Biochemist: How does an antibody grip a patch crowded with arginines, whose charged tips need polar partners or water while their stems favor nonpolar company? That is the problem posed by the UPF0102 protein SAMN05421880_10498, from Pseudomonadota.

The target sequence is: MKGSDAEHLAAQFLQRQHLILIEKNYRCRFGEIDLIMRDDTVLVFVEVRMRSNNSFGGAAASITTTKQGKLIRAARHYLIQLNVVPACRFDVVLLTGTHNPEIRWIKNAFGE

The starting antibody Fv is: VH: QITLKESGPTLVKPTQTLTLTCTVSGFSLTSHQVHWIRQPPGKALEWLGVILSSGKKEYNAAFMSRLTITKDNSKNQVVLTMNNMDPVDTATYYCARDDEDIGIIVYWGQGTLVTVSS VL: DIQMTQSPSSLSASVGDRVTITCKASQDISIELAWYQQKPGKAPKLLIYDASKRQTGVPDRFSGSGYGTDFTFTISSLQPEDIATYFCQQNYWTNYTFGQGTKLEIK

The two are predicted to dock like this:
């Protein structure tokens, strides 16, 4: 399964959970954000992760400190362009399997 | 080993367009971004802009009206174009790359001095 | 744009001295502050990032501290090879900005 397919599935899943898609694949010099969603009044930065099997359940959901730093800086780059900065959080969507993947949504995965 | 090298004219007349080329080796422009920074003699460094691996560009607002950064991934070249040069644009021009792990500029070219005078 | 103001603009010190340079940001930059060394005719060399973290290969006599707007760079025991200009850079806001530099000389 390609990364773009996983991001598409994750976006559809989150939309079914009543989040609104703002932007996909936001890129800046600090890194990239897979999905930017809105959950009511909260802006949600989403990291989409894939794995082929469930060998490392909890560990596979974890984001390295380096990646967290890049995501936080990229989110700041996005936020600085807004007139009013809303409350924000970072979520992870984990897809397991290649055909009809199991989706696990982890709210407030890091960054506070 | 990661290297960056600036090349181009060392003397430009006022109102002319400056074109500098950064030739890189030891990494791919499809995976890494390249910045342009300049240093006027005896003054602070000024960040000009960056071209991302995707080809997206970010420019310092002070220069964006006359600045263009382009690249050719296959030639390992990043090109700076700056229009309407003025004597205040006299500086050493550097291209540079971030360290991927820390996100800070670490790898610098040797720099090229560009003098703008009539 | 964020102004980065360094102090002092120049200083003279003896080998073995403790040297301290300050950098003040015009707005909060958290810990997003780097220190560079630049010798005449050379490109800058990164010494410190994230206010206090030493880059690989940098001697432990170089250190940094600070948060928000006030930052300090220290050379605990000055060596002859430390003659250079030192400057800070913020990477918190969209336009990177640099301090004007502190020229360090051995007397």
């Amino acid at each position: 399964m390609k990364g773009s397919d996983a991001e598409h599935l994750a976006a559809q899943f989150l939309q079914r959970q009543h989040l609104i898609l703002i932007e996909k694949n936001y890129r800046c010099r600090f890194g990239e954000i897979d999905l930017i969603m809105r959950d009511d009044t909260v802006l949600v930065f989403v990291e989409v992760r894939m794995r082929s099997n469930n060998s490392f359940g909890g560990a596979a959901a974890s984001i390295t400190t380096t990646k967290q730093g890049k995501l936080i800086r990229a989110a700041r780059h996005y936020l600085i362009q807004l007139n009013v900065v809303p409350a924000c959080r970072f979520d992870v969507v984990l897809l397991t399997g290649t055909h009809n993947p199991e989706i696990r949504w982890i709210k407030n995965a890091f960054g506070e | 080993q990661i290297t960056l090298k600036e090349s181009g004219p060392t003397l430009v007349k006022p109102t002319q367009t400056l074109t500098l080329t950064c030739t890189v080796s030891g990494f791919s422009l499809t995976s890494h971004q390249v910045h342009w920074i300049r240093q006027p003699p005896g003054k602070a460094l000024e960040w000009l802009g960056v071209i991302l691996s995707s080809g997206k560009k970010e420019y310092n607002a002070a220069f964006m009206s006359r600045l263009t950064i382009t690249k050719d991934n296959s030639k390992n070249q990043v090109v700076l174009t700056m229009n309407n040069m003025d004597p205040v644009d006299t500086a050493t021009y550097y291209c540079a790359r971030d360290d991927e792990d820390i996100g800070i500029i670490v790898y610098w070219g040797q720099g090229t001095l560009v003098t703008v005078s009539s | 744009d964020i102004q980065m103001t360094q102090s002092p603009s120049s200083l003279s010190a003896s080998v073995g001295d403790r040297v301290t340079i300050t950098c003040k940001a015009s707005q909060d930059i958290s810990i997003e502050l780097a220190w560079y060394q630049q010798k005449p005719g050379k490109a800058p060399k990164l010494l410190i990032y994230d206010a206090s973290k030493r880059q690989t290969g940098v001697p432990d006599r170089f250190s940094g501290s600070g948060y928000g707007t006030d930052f300090t760079f220290t050379i605990s025991s000055l060596q002859p090879e430390d003659i250079a200009t030192y400057f800070c850079q913020q990477n918190y806001w969209t336009n990177y900005t640099f301090g004007q530099g502190t020229k360090l000389e051995i007397k």

Structural biologist: Every complex here is modelled, so structures and binding outcomes are predictions, not measurements. H: and L: mark the binder's heavy and light chains, target residues have no prefix, and numbering is sequential along each chain. The site combines a strand and loop, Y26 to F30, with helical residues from T66 to I80.

Biochemist: What is your verdict on T to V at position L:94: a help, a hindrance, or neither?

Structural biologist: A predicted hindrance, so threonine stays. In CDR-L3, L:T94 hydrogen-bonds to R29 through its backbone. Valine swaps a hydroxyl for a methyl, so polarity may matter here, but the variant has no reliable pose to check.

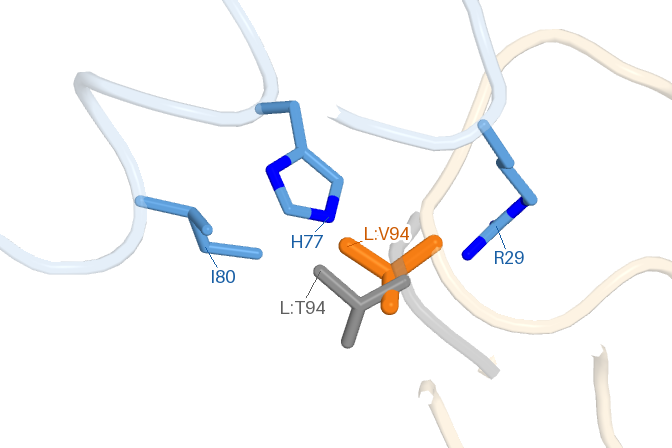
T to V at position L:94 near R29, H77 and I80, with the old side chain gray, the new one orange and target residues blue. The close-ups each come from a single predicted structure, whose polar contacts are dashed; some don't hold up in repeat predictions, and the text doesn't count them.

Biochemist: Is E to D at position H:100 a neutral change?

Structural biologist: Yes, it is predicted to be about neutral, and is not kept. Either residue at this CDR-H3 position hydrogen-bonds to K70 through its own backbone, which plausibly makes side-chain length unimportant.

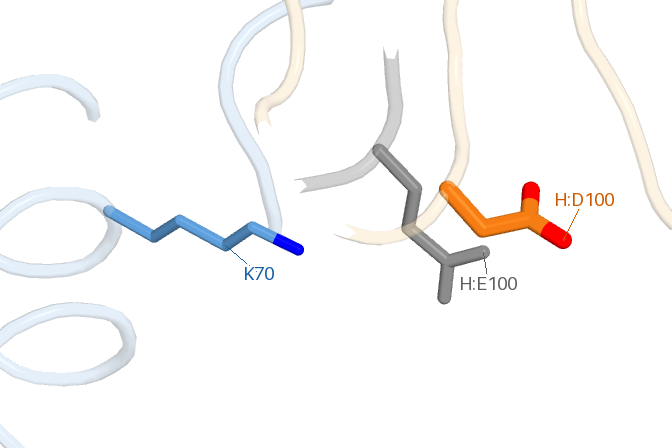
E to D at position H:100, beside target K70.

Biochemist: Explain briefly how E to W at position H:58 changes binding.

Structural biologist: It severely erodes predicted binding. H:E58, in CDR-H2, rests against C28 and R29, forms a salt bridge with R29, and hydrogen-bonds to H77 and the R29 backbone. The variant cannot be placed confidently, but a bulky, uncharged indole seems unlikely to sustain that network.

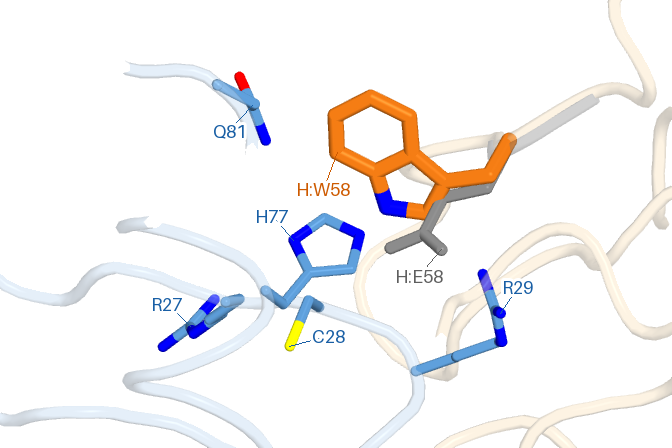
E to W at position H:58, overlaid on the earlier pose near R27, C28, R29 and H77.

Biochemist: Does E to Y at position H:58 help, hinder, or neither?

Structural biologist: It hinders greatly in the prediction, so glutamate stays. No dependable pose emerges. Tyrosine can hydrogen-bond, but presumably that cannot replace a compact carboxylate engaging both R29 and H77.

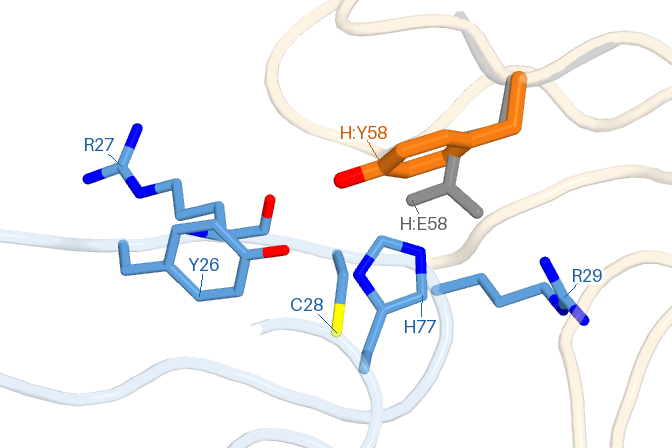
E to Y at position H:58, overlaid on the earlier pose near Y26 to R29 and H77.

Biochemist: Is L to G at position H:52 neutral for binding?

Structural biologist: No, it is predicted to be very detrimental. This CDR-H2 leucine lies across R27, C28 and R29. Glycine removes that nonpolar surface and may loosen the loop, though the variant's geometry is uncertain.

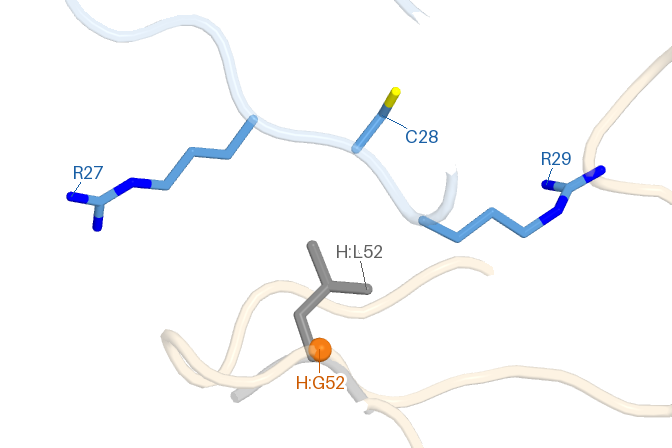
L to G at position H:52, overlaid on the earlier pose beside R27, C28 and R29.

Biochemist: What does E to Q at position H:100 do?

Structural biologist: It leaves predicted binding about as is, and the working design is unchanged. The backbone bond to K70 persists. The negative charge apparently contributes little here, even beside a lysine.

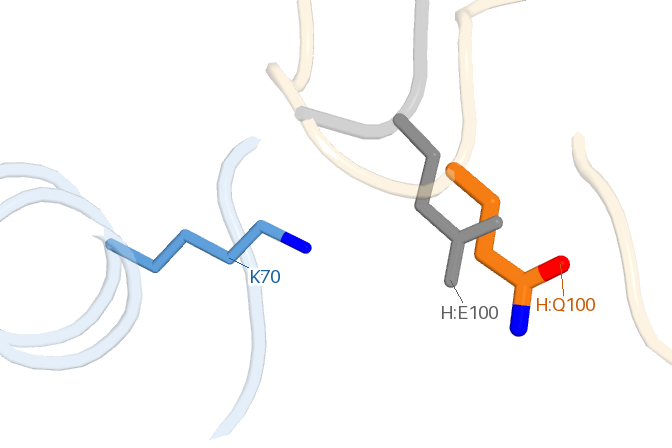
E to Q at position H:100, beside target K70.

Biochemist: Your verdict on I to T at position H:102?

Structural biologist: A predicted help, and it enters the working design. In CDR-H3, isoleucine only grazes R73, and threonine only grazes F30 and R73, while neighboring H:D101 gains packing against T66. A smaller, polar residue may let the loop settle differently, but its own contacts explain little.

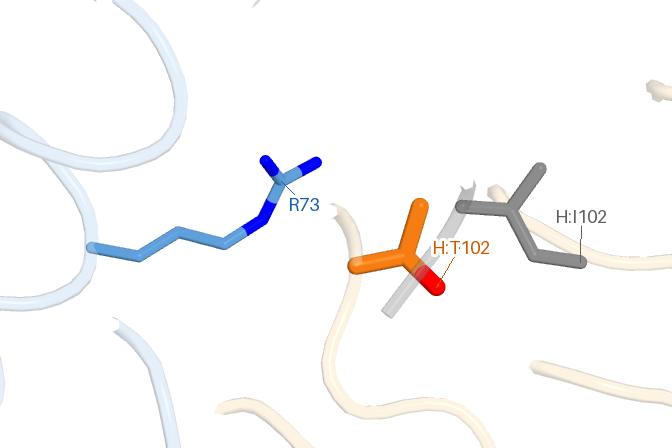
I to T at position H:102 near R73, with the old binder overlaid on the new pose.

Biochemist: Is W to G at position L:93 a neutral substitution?

Structural biologist: No, it is modelled as beneficial and is carried forward. Tryptophan's packing against I80 disappears, while the backbone hydrogen bond to R29 remains. Losing a contact does not explain a gain; perhaps glycine gives CDR-L3 room or freedom to fit around R29.

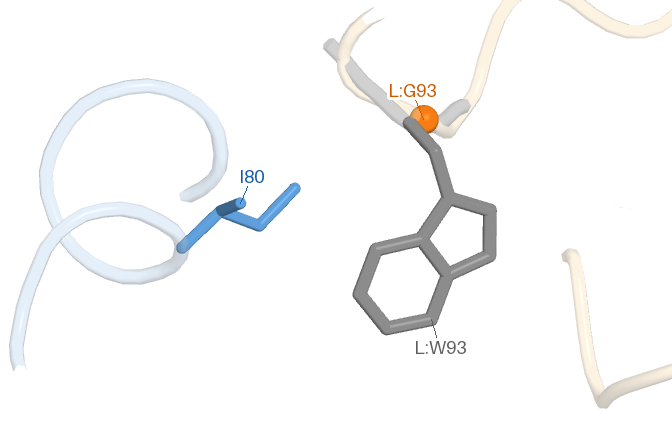
W to G at position L:93, beside target I80.

Biochemist: How does G to L at position L:93 change binding?

Structural biologist: It erodes predicted binding. Leucine lies against R76, but the backbone bond to R29 is lost, which looks like a poor exchange.

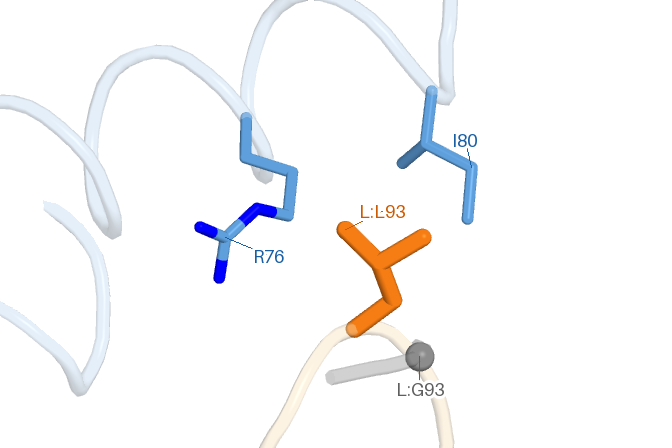
G to L at position L:93, near R76 and I80.

Biochemist: Is S to Y at position H:54 a help, a hindrance, or neither?

Structural biologist: Neither, really, by the prediction, so serine stays. In CDR-H2 it just brushes R27, whereas tyrosine packs against that arginine. Added contact need not bring a net benefit.

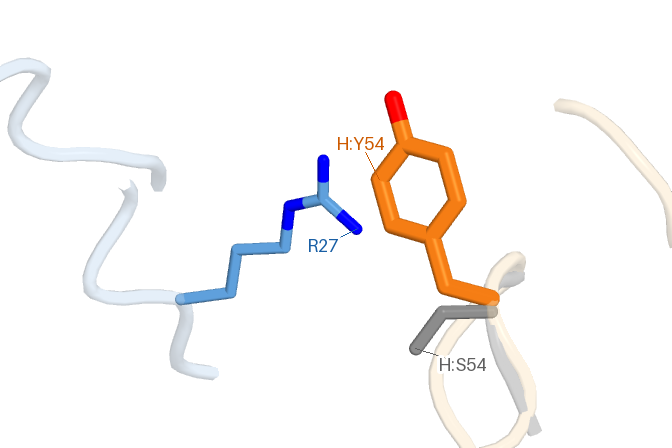
S to Y at position H:54, beside target R27.

Biochemist: Is K to W at position H:56 neutral?

Structural biologist: No, it is computed to be detrimental. The CDR-H2 lysine hydrogen-bonds to the R27 backbone. Tryptophan leans on R27 instead, and L:Y92 gains contact with I80, but the extra packing apparently fails to repay the lost bond.

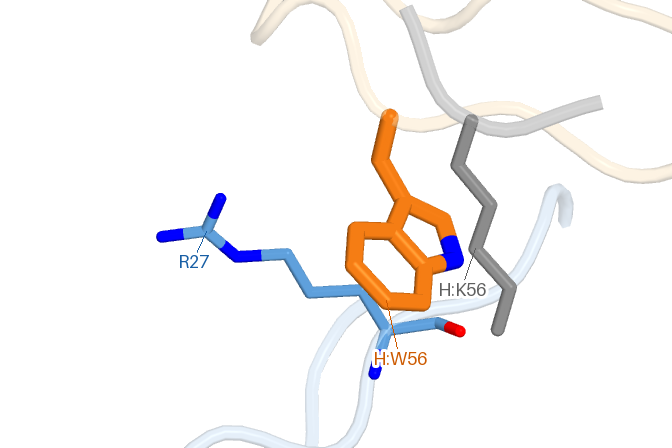
K to W at position H:56, beside target R27.

Biochemist: How does Q to Y at position H:33 affect binding?

Structural biologist: It sharply erodes predicted binding. This CDR-H1 glutamine both rests on R29 and hydrogen-bonds to its backbone; tyrosine keeps only the packing. Meanwhile H:D101 trades its T66 contact for a salt bridge with K70. The missing hydrogen bond is a likely cause, though that shift may contribute.

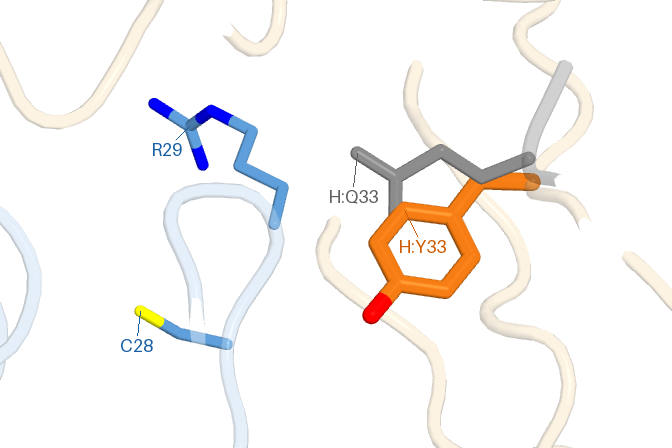
Q to Y at position H:33, near C28 and R29.

Biochemist: How do you judge L to K at position H:52?

Structural biologist: A large predicted hindrance. In the working design, leucine covers C28 and R29. Lysine yields no trustworthy pose, but it lacks leucine's branched shape and would bring positive charge close to arginines.

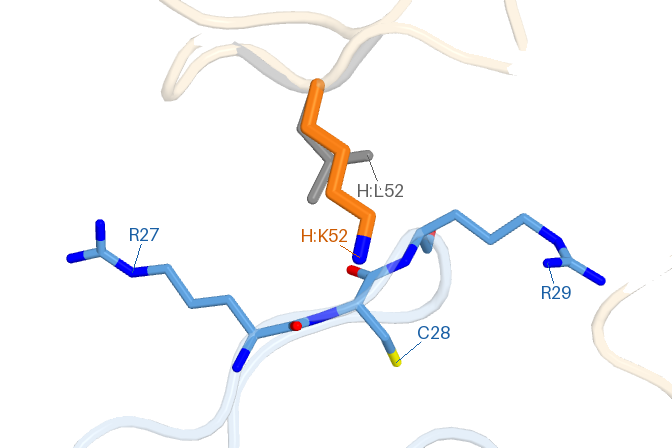
L to K at position H:52, overlaid on the earlier pose beside R27, C28 and R29.

Biochemist: Is G to Q at position L:93 neutral as far as binding goes?

Structural biologist: No, it is predicted to be strongly detrimental, so glycine stays. Glutamine retains the backbone bond to R29 and adds packing against I80, so the contacts do not account for the loss.

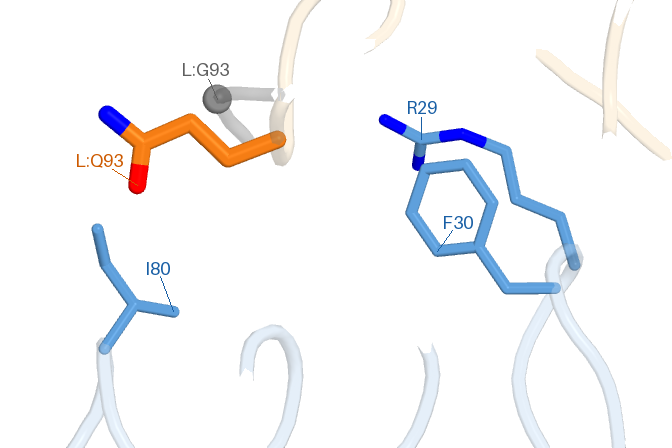
G to Q at position L:93, near R29, F30 and I80.

Biochemist: What does T to H at position L:94 do to binding?

Structural biologist: It leaves modelled binding much as is, and is not adopted. The backbone bond to R29 holds, and L:D50 in CDR-L2 regains a salt bridge with R73 seen in the starting design. Tolerance of histidine but not valine fits a preference for polarity.

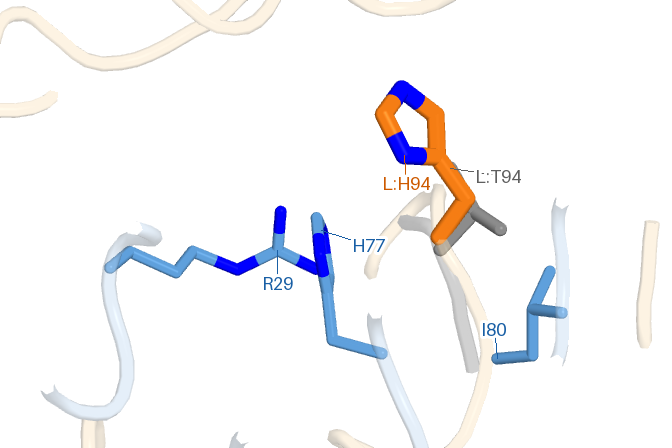
T to H at position L:94, near R29, H77 and I80.

Biochemist: And L to F at position H:52: help, hindrance, or neither?

Structural biologist: A major hindrance in the prediction, with no convincing pose. Phenylalanine is nonpolar too, so together with glycine and lysine it suggests that packing against C28 and R29 depends on leucine's size and shape.

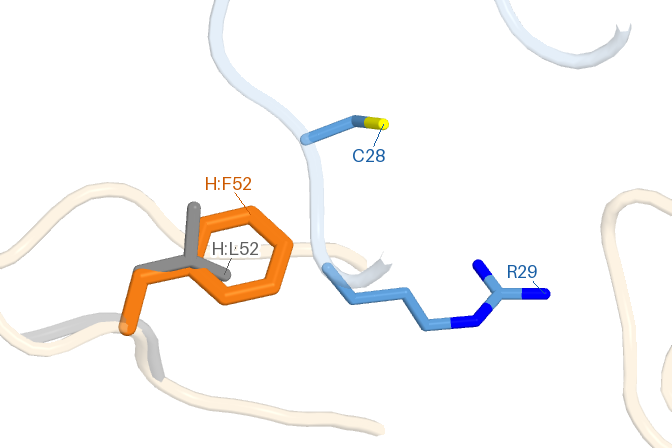
L to F at position H:52, overlaid on the earlier pose beside C28 and R29.

Biochemist: Is Y to M at position L:96 a neutral change?

Structural biologist: No, it is predicted to be beneficial, and joins the working design. The CDR-L3 tyrosine hydrogen-bonds to R29 and presses against R29 and F30, while methionine scarcely reaches R29. However, L:N91 now hydrogen-bonds to R29, the L:Y92 backbone bonds to R76, and L:T94 meets H77. R29 loses its packing with H:W47 and H:E58, and its salt bridge with the latter. A flexible side chain may permit a better overall fit, though no single contact can take the credit.

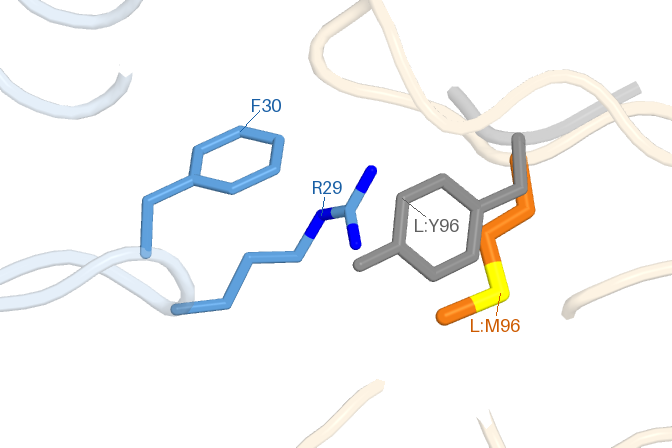
Y to M at position L:96, near R29 and F30.

Biochemist: Which design ranks best overall?

Structural biologist: The one combining H:T102, L:G93 and L:M96. Its predicted binding is far better than the start's, with moderate confidence in the interface.

Its sequence is: VH: QITLKESGPTLVKPTQTLTLTCTVSGFSLTSHQVHWIRQPPGKALEWLGVILSSGKKEYNAAFMSRLTITKDNSKNQVVLTMNNMDPVDTATYYCARDDEDTGIIVYWGQGTLVTVSS VL: DIQMTQSPSSLSASVGDRVTITCKASQDISIELAWYQQKPGKAPKLLIYDASKRQTGVPDRFSGSGYGTDFTFTISSLQPEDIATYFCQQNYGTNMTFGQGTKLEIK

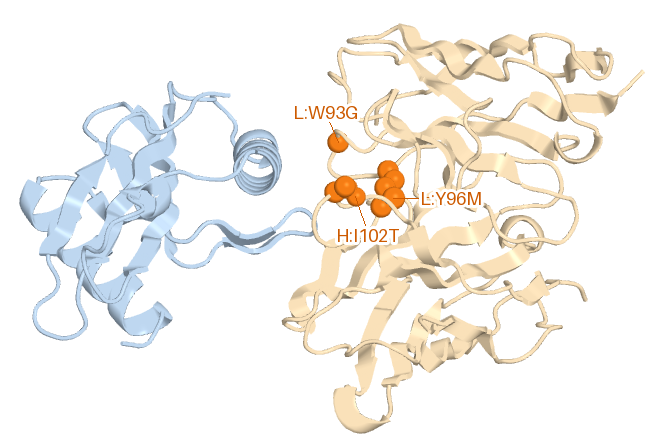
The whole final complex, with the target pale blue, the binder pale orange and side chains that differ from the start as orange spheres.

Biochemist: What does this target want from a binder?

Structural biologist: The predictions favor hydrogen bonds to the target backbone at R27 and R29, from glutamine at H:33, lysine at H:56 and glutamate at H:58, with leucine at H:52 packing alongside. CDR-L3 holds R29 through L:N91 and the backbones of L:G93 and L:T94. The acidic L:E32 pairs with R73 and R76, although no variant tests it.

Around that core, they favor glycine at L:93, a polar residue at L:94, methionine over tyrosine at L:96 and threonine over isoleucine at H:102, while H:54 and H:100 tolerate the substitutions tried. They disfavor larger residues at L:93, changes of shape or charge at H:52, and aromatic rings in place of the polar side chains at H:33, H:56 and H:58.